Designing a nanobody against a Flavobacterium Hpt domain

The target is an Hpt domain-containing protein from Flavobacterium sp., and the sequence used here may be just one domain of it. The site is a helical surface where the nonpolar residues leucine, isoleucine, phenylalanine and proline lie among lysines, a histidine and a serine. The binder is a nanobody of 126 residues. Every structure and every effect on binding described here comes from computation, and none has been measured.

Target sequence: MAINYNLAKVFALADGDTDFVLKIARIFVEDVPKDLKELEKAIKQKKYEEAFLFAHKIKPSLELFGMLITHDDIILIESWAQLKGKRKEIAATFDSIKIQIGKAIKEIKKDYSIQ

Starting nanobody: QVQLQESGGGLVQAGGSLRLSCAASERTKIKESMGWFRQGPGKEREFAAAIGWSDGSTYYADSVKGRFTISRDNDKNTVYLQMNSLKPDDTAVYYCAASFHDNEFYLFLADFYYYWGQGTQVTVSS

Co-folded model of the target and the binder:
Amino acid sequence: MAINYNLAKVFALADGDTDFVLKIARIFVEDVPKDLKELEKAIKQKKYEEAFLFAHKIKPSLELFGMLITHDDIILIESWAQLKGKRKEIAATFDSIKIQIGKAIKEIKKDYSIQ
Amino acid sequence: QVQLQESGGGLVQAGGSLRLSCAASERTKIKESMGWFRQGPGKEREFAAAIGWSDGSTYYADSVKGRFTISRDNDKNTVYLQMNSLKPDDTAVYYCAASFHDNEFYLFLADFYYYWGQGTQVTVSS
Repeated sequence: MAINYNLAKVFALADGDTDFVLKIARIFVEDVPKDLKELEKAIKQKKYEEAFLFAHKIKPSLELFGMLITHDDIILIESWAQLKGKRKEIAATFDSIKIQIGKAIKEIKKDYSIQ
Repeated sequence: QVQLQESGGGLVQAGGSLRLSCAASERTKIKESMGWFRQGPGKEREFAAAIGWSDGSTYYADSVKGRFTISRDNDKNTVYLQMNSLKPDDTAVYYCAASFHDNEFYLFLADFYYYWGQGTQVTVSS
């Protein structure tokens, strides 16, 4: 049983279409890590507009996959970017997001046999 | 920051046509797909059409397929919705929206659109 994600919303949208659920899971596994790398790069370089945009892009995927704590943390990244904060203010939050997304992706890949 | 402005709404008789336009004020550093959503009286907002940023693939709700056409002019940062064979059930406020996603399955979902216009009213009389 997965503890780092919840696809209840996706199953509700799928209405029994298991191929739809698999495709949504594959998209998350493929796209979110790429966006997370861009977000990390933007934070390190203090490129606040890019950091906001990538955090904003990732955010709805976290809600769709029931990752509510990670979703709240990504909102903190958005706020930090808008306020043009210091990197030390957000480093722990970003590290937590990275760990939580990594755990979710590992479980999703196992649960849906995704390589 | 992208700002979206719709135009072209109005009153039209059933069987008629309207063309909606949505002008974007600027492009971000992340490419954007565009979509049209609509909200009829007493109904929830629903997907109508989208056009992806990568190859310009178009997607339509079943209720509008064959009657509505989405198109894009990248030089003008403008997207269009040509609405033909309009029915009273097409009466709604039409919203233009932008997304950083390019995947069909996400583009049907309003939650994946980050910038929204104010909406333009389309009223189709019998």

Residues are numbered sequentially along each chain, without an antibody numbering scheme. The nanobody meets the target through its CDR1 and CDR3 loops. Each design makes one substitution in the current lead and is compared with it, beginning with the starting nanobody.

1. Changing Y to D at position 114, in CDR3, is predicted to weaken binding greatly. The tyrosine rests against the target's H56, K57 and P60 and hydrogen-bonds to the backbone of K57. With aspartate, the calculation finds no reliable arrangement of the complex. A negative charge might seem a good match for a lysine, but the short side chain probably cannot replace the broad surface of a ring.

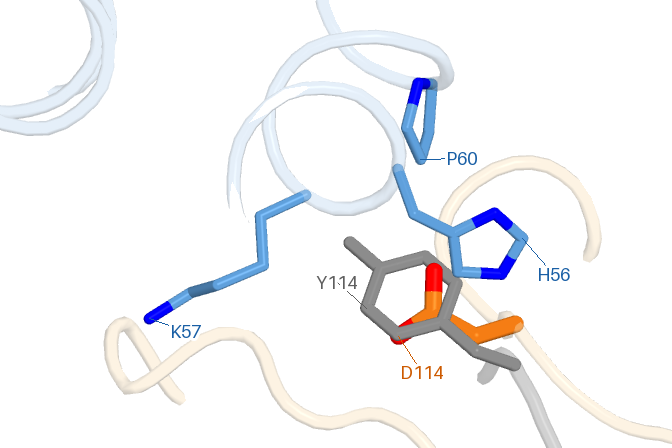
Y to D at position 114 beside target H56, K57 and P60, with the old side chain in gray, the new one in orange and the target's residues in blue. Each close-up shows one of several predicted models, with close polar atoms joined by dashes; the description keeps to bonds found in a majority of the models.

2. A design with Y to F at position 106, also in CDR3, ranks about level with the current lead. Both rings lie against the target's I24 and I27. The hydroxyl appears to add little on this nonpolar patch, and the lead keeps its tyrosine.

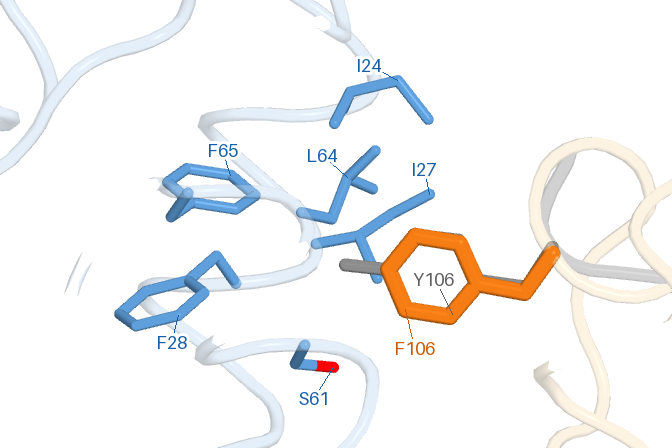
Y to F at position 106, with target residues including I24, I27 and L64.

3. The substitution of H to Q at position 101 in CDR3 is predicted to be harmless, though it brings no gain. Histidine lies against target K57 and hydrogen-bonds to its backbone, while glutamine keeps only the bond. Elsewhere, binder Y106 gains a hydrogen bond to the backbone of target I24, and binder L109 loses contact with target L13. These changes may offset one another, and histidine stays.

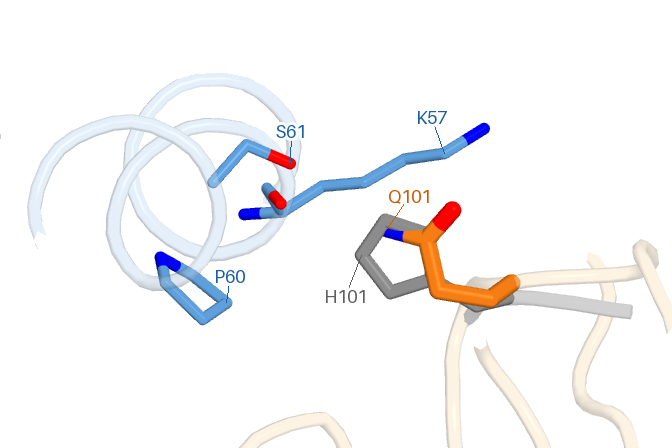
H to Q at position 101, near target K57, P60 and S61.

4. With L to F at position 109 in CDR3, the design comes out far behind in the prediction. The leucine touches target L13, a natural pairing of aliphatic side chains, and the phenylalanine version yields no trustworthy model of the complex. Since both residues are hydrophobic, the difficulty may be the ring's greater bulk and rigid shape.

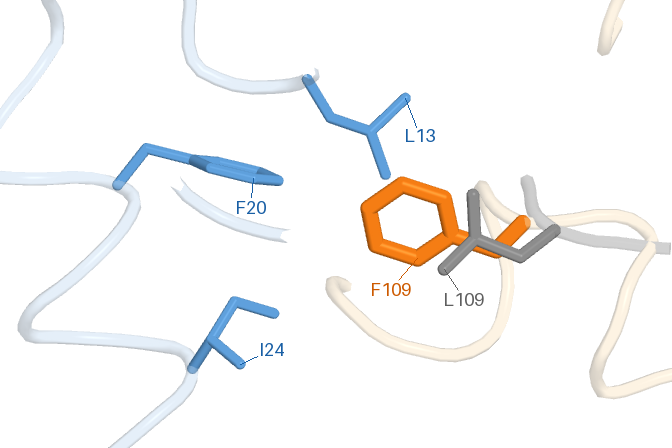
L to F at position 109, shown with target L13, F20 and I24.

5. Replacing H with N at position 101 is disfavored by the calculation. Where histidine bonds to the backbone of target K57, asparagine leaves the binder's placement uncertain. It carries the same amide as the tolerated glutamine on a chain one carbon shorter, which suggests that reach matters here.

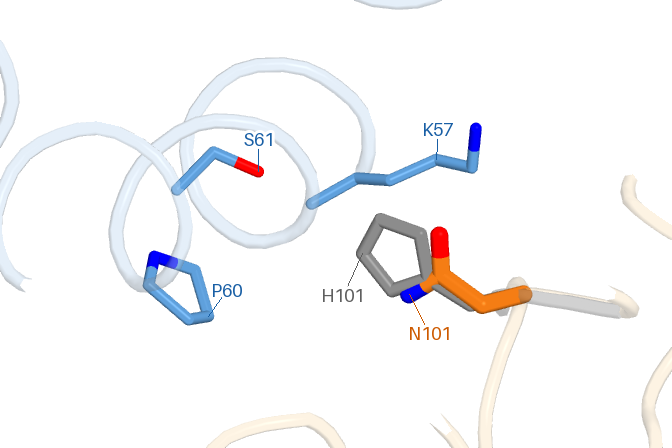
H to N at position 101, with target K57, P60 and S61.

6. The design carrying F to R at position 100, in CDR3, ranks lower. Phenylalanine sits against target L53 and K57, whose long hydrocarbon stem can serve as a nonpolar surface. No dependable pose emerges for arginine. A plausible reading is that it spoils a hydrophobic contact while bringing positive charge close to a lysine.

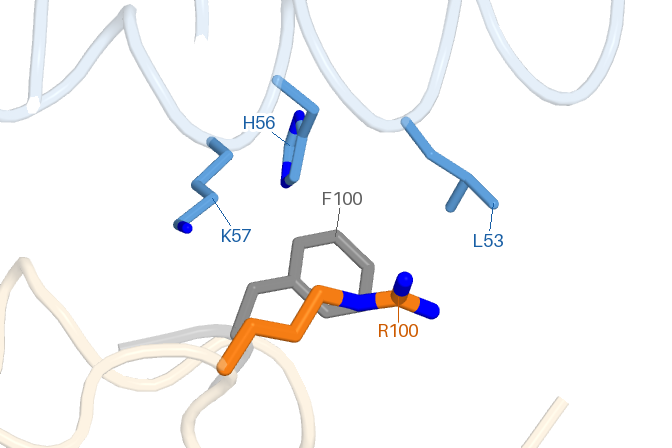
F to R at position 100, beside target L53, H56 and K57.

7. Changing F to K at position 112 in CDR3 is predicted to be very harmful. The phenylalanine ring covers the target's P60, S61 and L64, whereas the lysine design cannot be placed with confidence. A flexible, charged side chain is probably a poor substitute on this mostly nonpolar patch, where it would have to give up favorable contact with water.

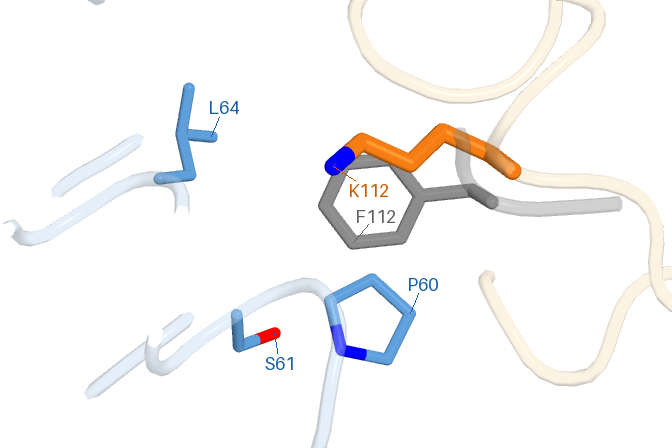
F to K at position 112, with target P60, S61 and L64.

8. With H to D at position 101, the design comes out behind in the prediction. The model gives no reliable pose to set against histidine's hydrogen bond with target K57. Aspartate is short like asparagine, and its charge is a poor partner for a backbone carbonyl. The results at this position fit a need for a polar group long enough to reach the target's backbone.

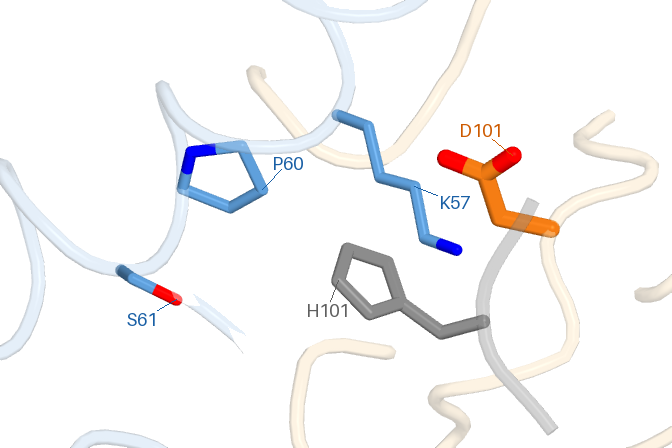
H to D at position 101, near target K57, P60 and S61.

9. The calculation strongly disfavors L to P at position 109. Leucine reaches target L13, but with proline the bound arrangement is left unresolved. Proline has less reach and restricts the backbone, so it may also distort CDR3. Taken with the phenylalanine result, this suggests that the position needs a particular shape as well as nonpolar character. The starting nanobody is still the current lead.

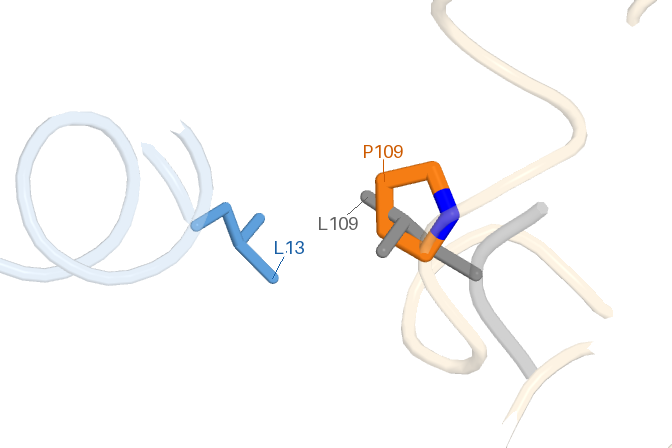
L to P at position 109, shown with target L13.

10. Substituting F to Y at position 105, in CDR3, is predicted to strengthen binding. Both rings lie against the target's F20, K23, I24 and I27, and tyrosine adds a hydrogen bond to K23. The likely advantage is that its hydroxyl finds a polar partner at the edge of a hydrophobic patch without sacrificing the ring's contacts. This design becomes the current lead.

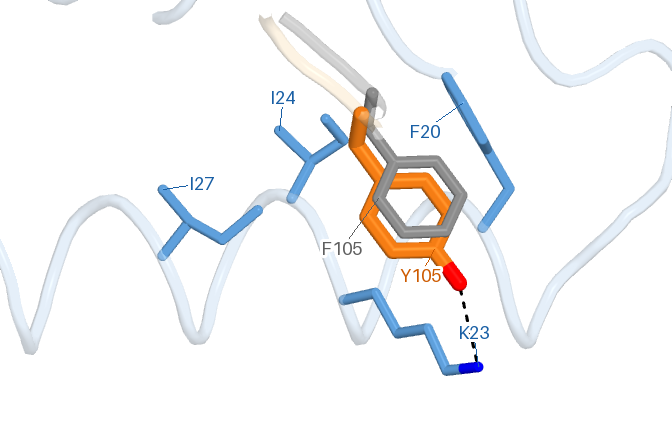
F to Y at position 105, among target F20, K23, I24 and I27.

11. The change of F to L at position 100 ranks higher than the current lead. Phenylalanine touches target L53 and K57, while leucine in this model touches only K57. Binder K29, in CDR1, also loses its contact with target E50. These losses do not explain the gain, though the contrast with arginine suggests that a compact nonpolar residue suits the position. L100 is carried forward with Y105.

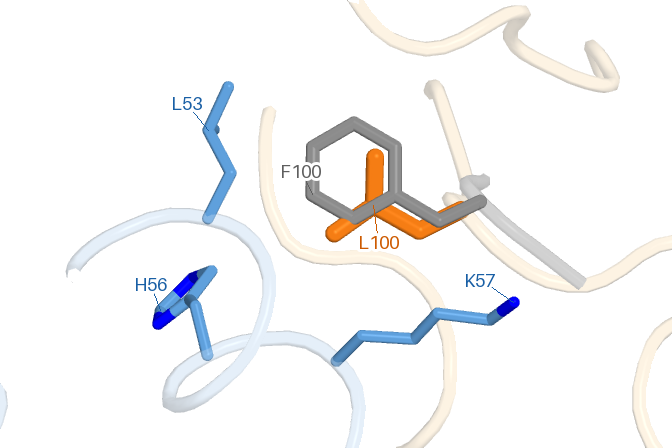
F to L at position 100, with target L53, H56 and K57.

12. Changing I to V at position 30, in CDR1, is predicted to be neutral. Isoleucine contacts the target's L53 and F54, and valine, one carbon smaller, retains only L53. The contact with F54 therefore seems to contribute little. The current lead keeps I30.

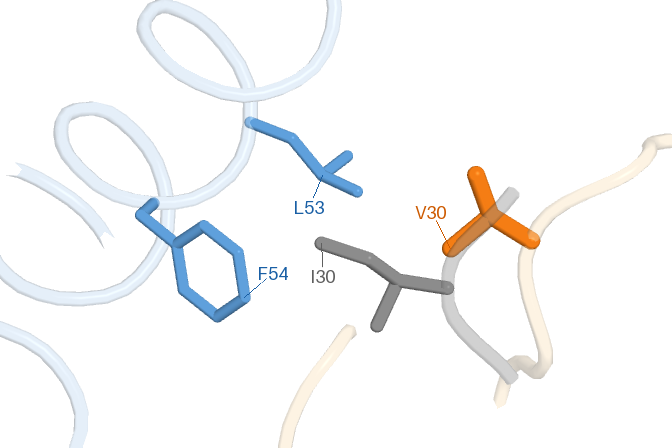
I to V at position 30, beside target L53 and F54.

13. A design with Y to L at position 106 comes out ahead in the prediction. Tyrosine lies against target I24 and I27, and leucine against I27 alone, so added contact is not the explanation. Since phenylalanine makes no difference here, a smaller aliphatic side chain may simply fit between the helices more easily than either ring. The current lead now carries L100, Y105 and L106.

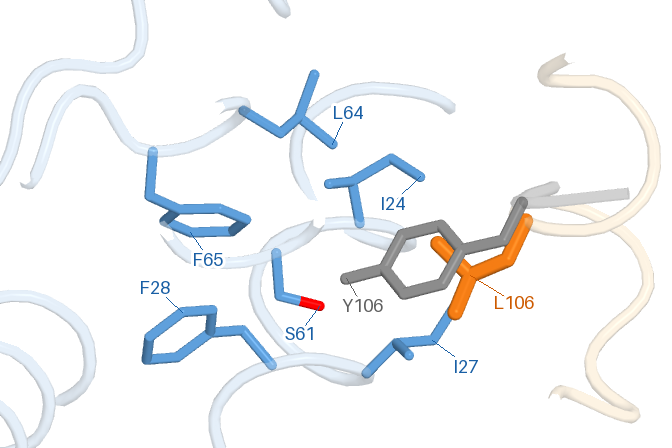
Y to L at position 106, with target residues including I24, I27 and L64.

14. With Y to F at position 114, the ranking is essentially unchanged. In the current lead the tyrosine touches only target H56, while phenylalanine also reaches K57 and P60. In CDR1, binder T28 gains contact with target L53, and binder K29 forms a salt bridge with target E49. These extra contacts bring no predicted benefit, so Y114 stays. Set beside the aspartate result, this suggests that the ring matters more than its hydroxyl.

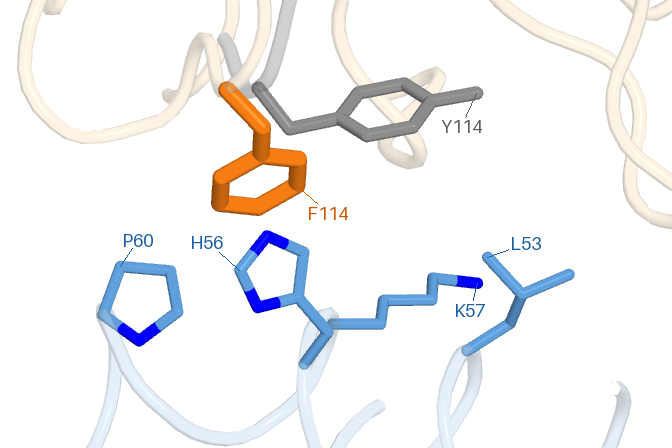
Y to F at position 114, near target L53, H56, K57 and P60.

15. The substitution of F to N at position 112 ranks far lower. Phenylalanine spans target P60, S61 and L64, but asparagine touches only P60, and the nanobody shifts on the target. Binder L106 moves from target I27 to L64, while binder Y105 and F108 pick up target I24 and L13, respectively. A small polar residue apparently cannot hold the loop in its former place, and the new contacts do not compensate.

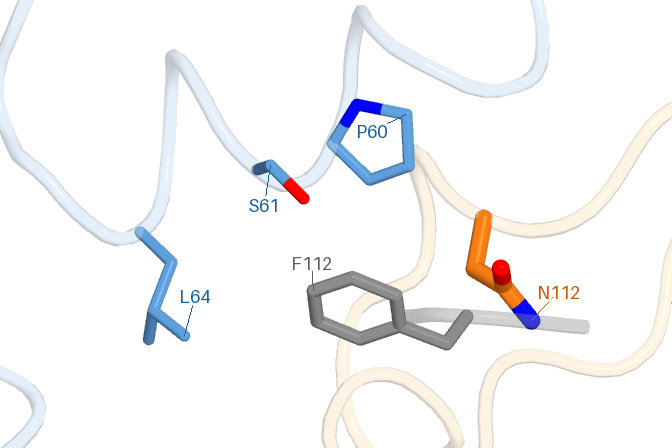
F to N at position 112, with target P60, S61 and L64.

16. Changing F to L at position 112 is predicted to weaken binding sharply. Leucine preserves the contacts with target P60 and L64 but loses S61. This time no shift in pose is apparent, and binder L100 gains target H56 while binder L109 gains target F20 and I24. Nonpolar character alone is evidently insufficient in the model, perhaps because leucine lacks the flat face and size of the ring.

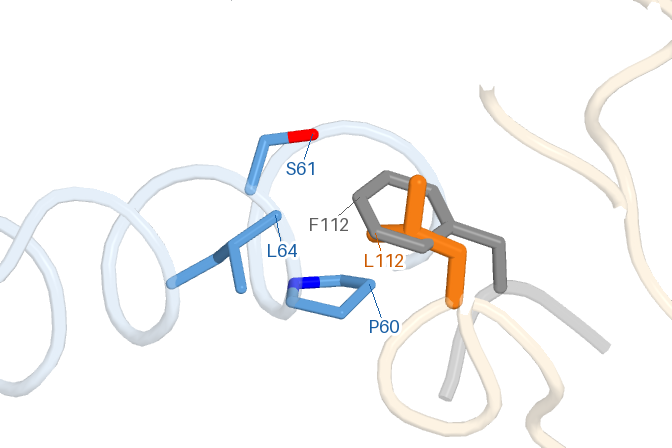
F to L at position 112, beside target P60, S61 and L64.

17. The design with F to Y at position 112 is strongly disfavored by the calculation. Of target P60, S61 and L64, tyrosine retains only P60, and the binder settles in a different position. Binder I30 leaves target L53, L100 leaves target K57, and H101 loses its bond to the K57 backbone. Binder L106 now meets target P60 and L64, and Y105 meets target I24. There may be no room or polar partner for the hydroxyl. All the substitutions at this position point to a close fit around phenylalanine.

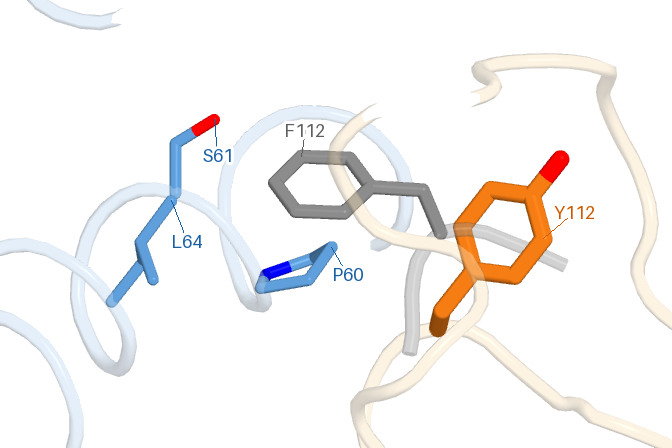
F to Y at position 112, shown with target P60, S61 and L64.

The best design overall is design 13, which combines F to L at position 100, F to Y at position 105 and Y to L at position 106. It ranks far higher than the starting nanobody, and its interface is predicted with confidence.

Final nanobody: QVQLQESGGGLVQAGGSLRLSCAASERTKIKESMGWFRQGPGKEREFAAAIGWSDGSTYYADSVKGRFTISRDNDKNTVYLQMNSLKPDDTAVYYCAASLHDNEYLLFLADFYYYWGQGTQVTVSS

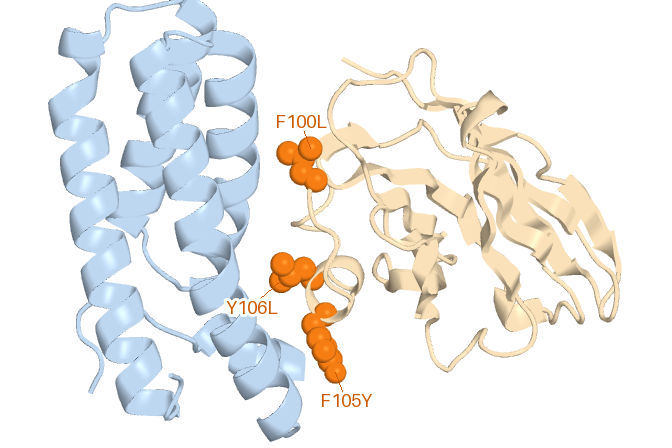
The whole final complex, with the target in pale blue, the binder in pale orange and the side chains that differ from the start as orange spheres.

Against this target, the predictions favor a largely hydrophobic CDR3 with closely fitted side chains. The most demanding binder positions are F112, over target P60, S61 and L64, and L109, against target L13. Every substitution tried at either carries a large predicted cost. Position 114 favors an aromatic ring near target H56, with or without a hydroxyl. Position 101 accepts histidine or glutamine, both able to bond to the backbone of target K57.

Tyrosine is favored at binder position 105, against target F20, K23 and I27, although its hydrogen bond to K23 is absent from the final model and remains a tentative explanation. Leucine is preferred to the rings tested at position 100, where the final model places it against both target L53 and K57, and at position 106, against target I27. In CDR1, isoleucine or valine at position 30 serves to meet target L53.

The predictions argue against the charged residues tried at binder positions 100, 112 and 114, against short polar side chains at 101, and against phenylalanine or proline at 109. At 112, even leucine and tyrosine are best avoided. Here the calculation appears to reward the shape of each side chain more than the sheer number of contacts.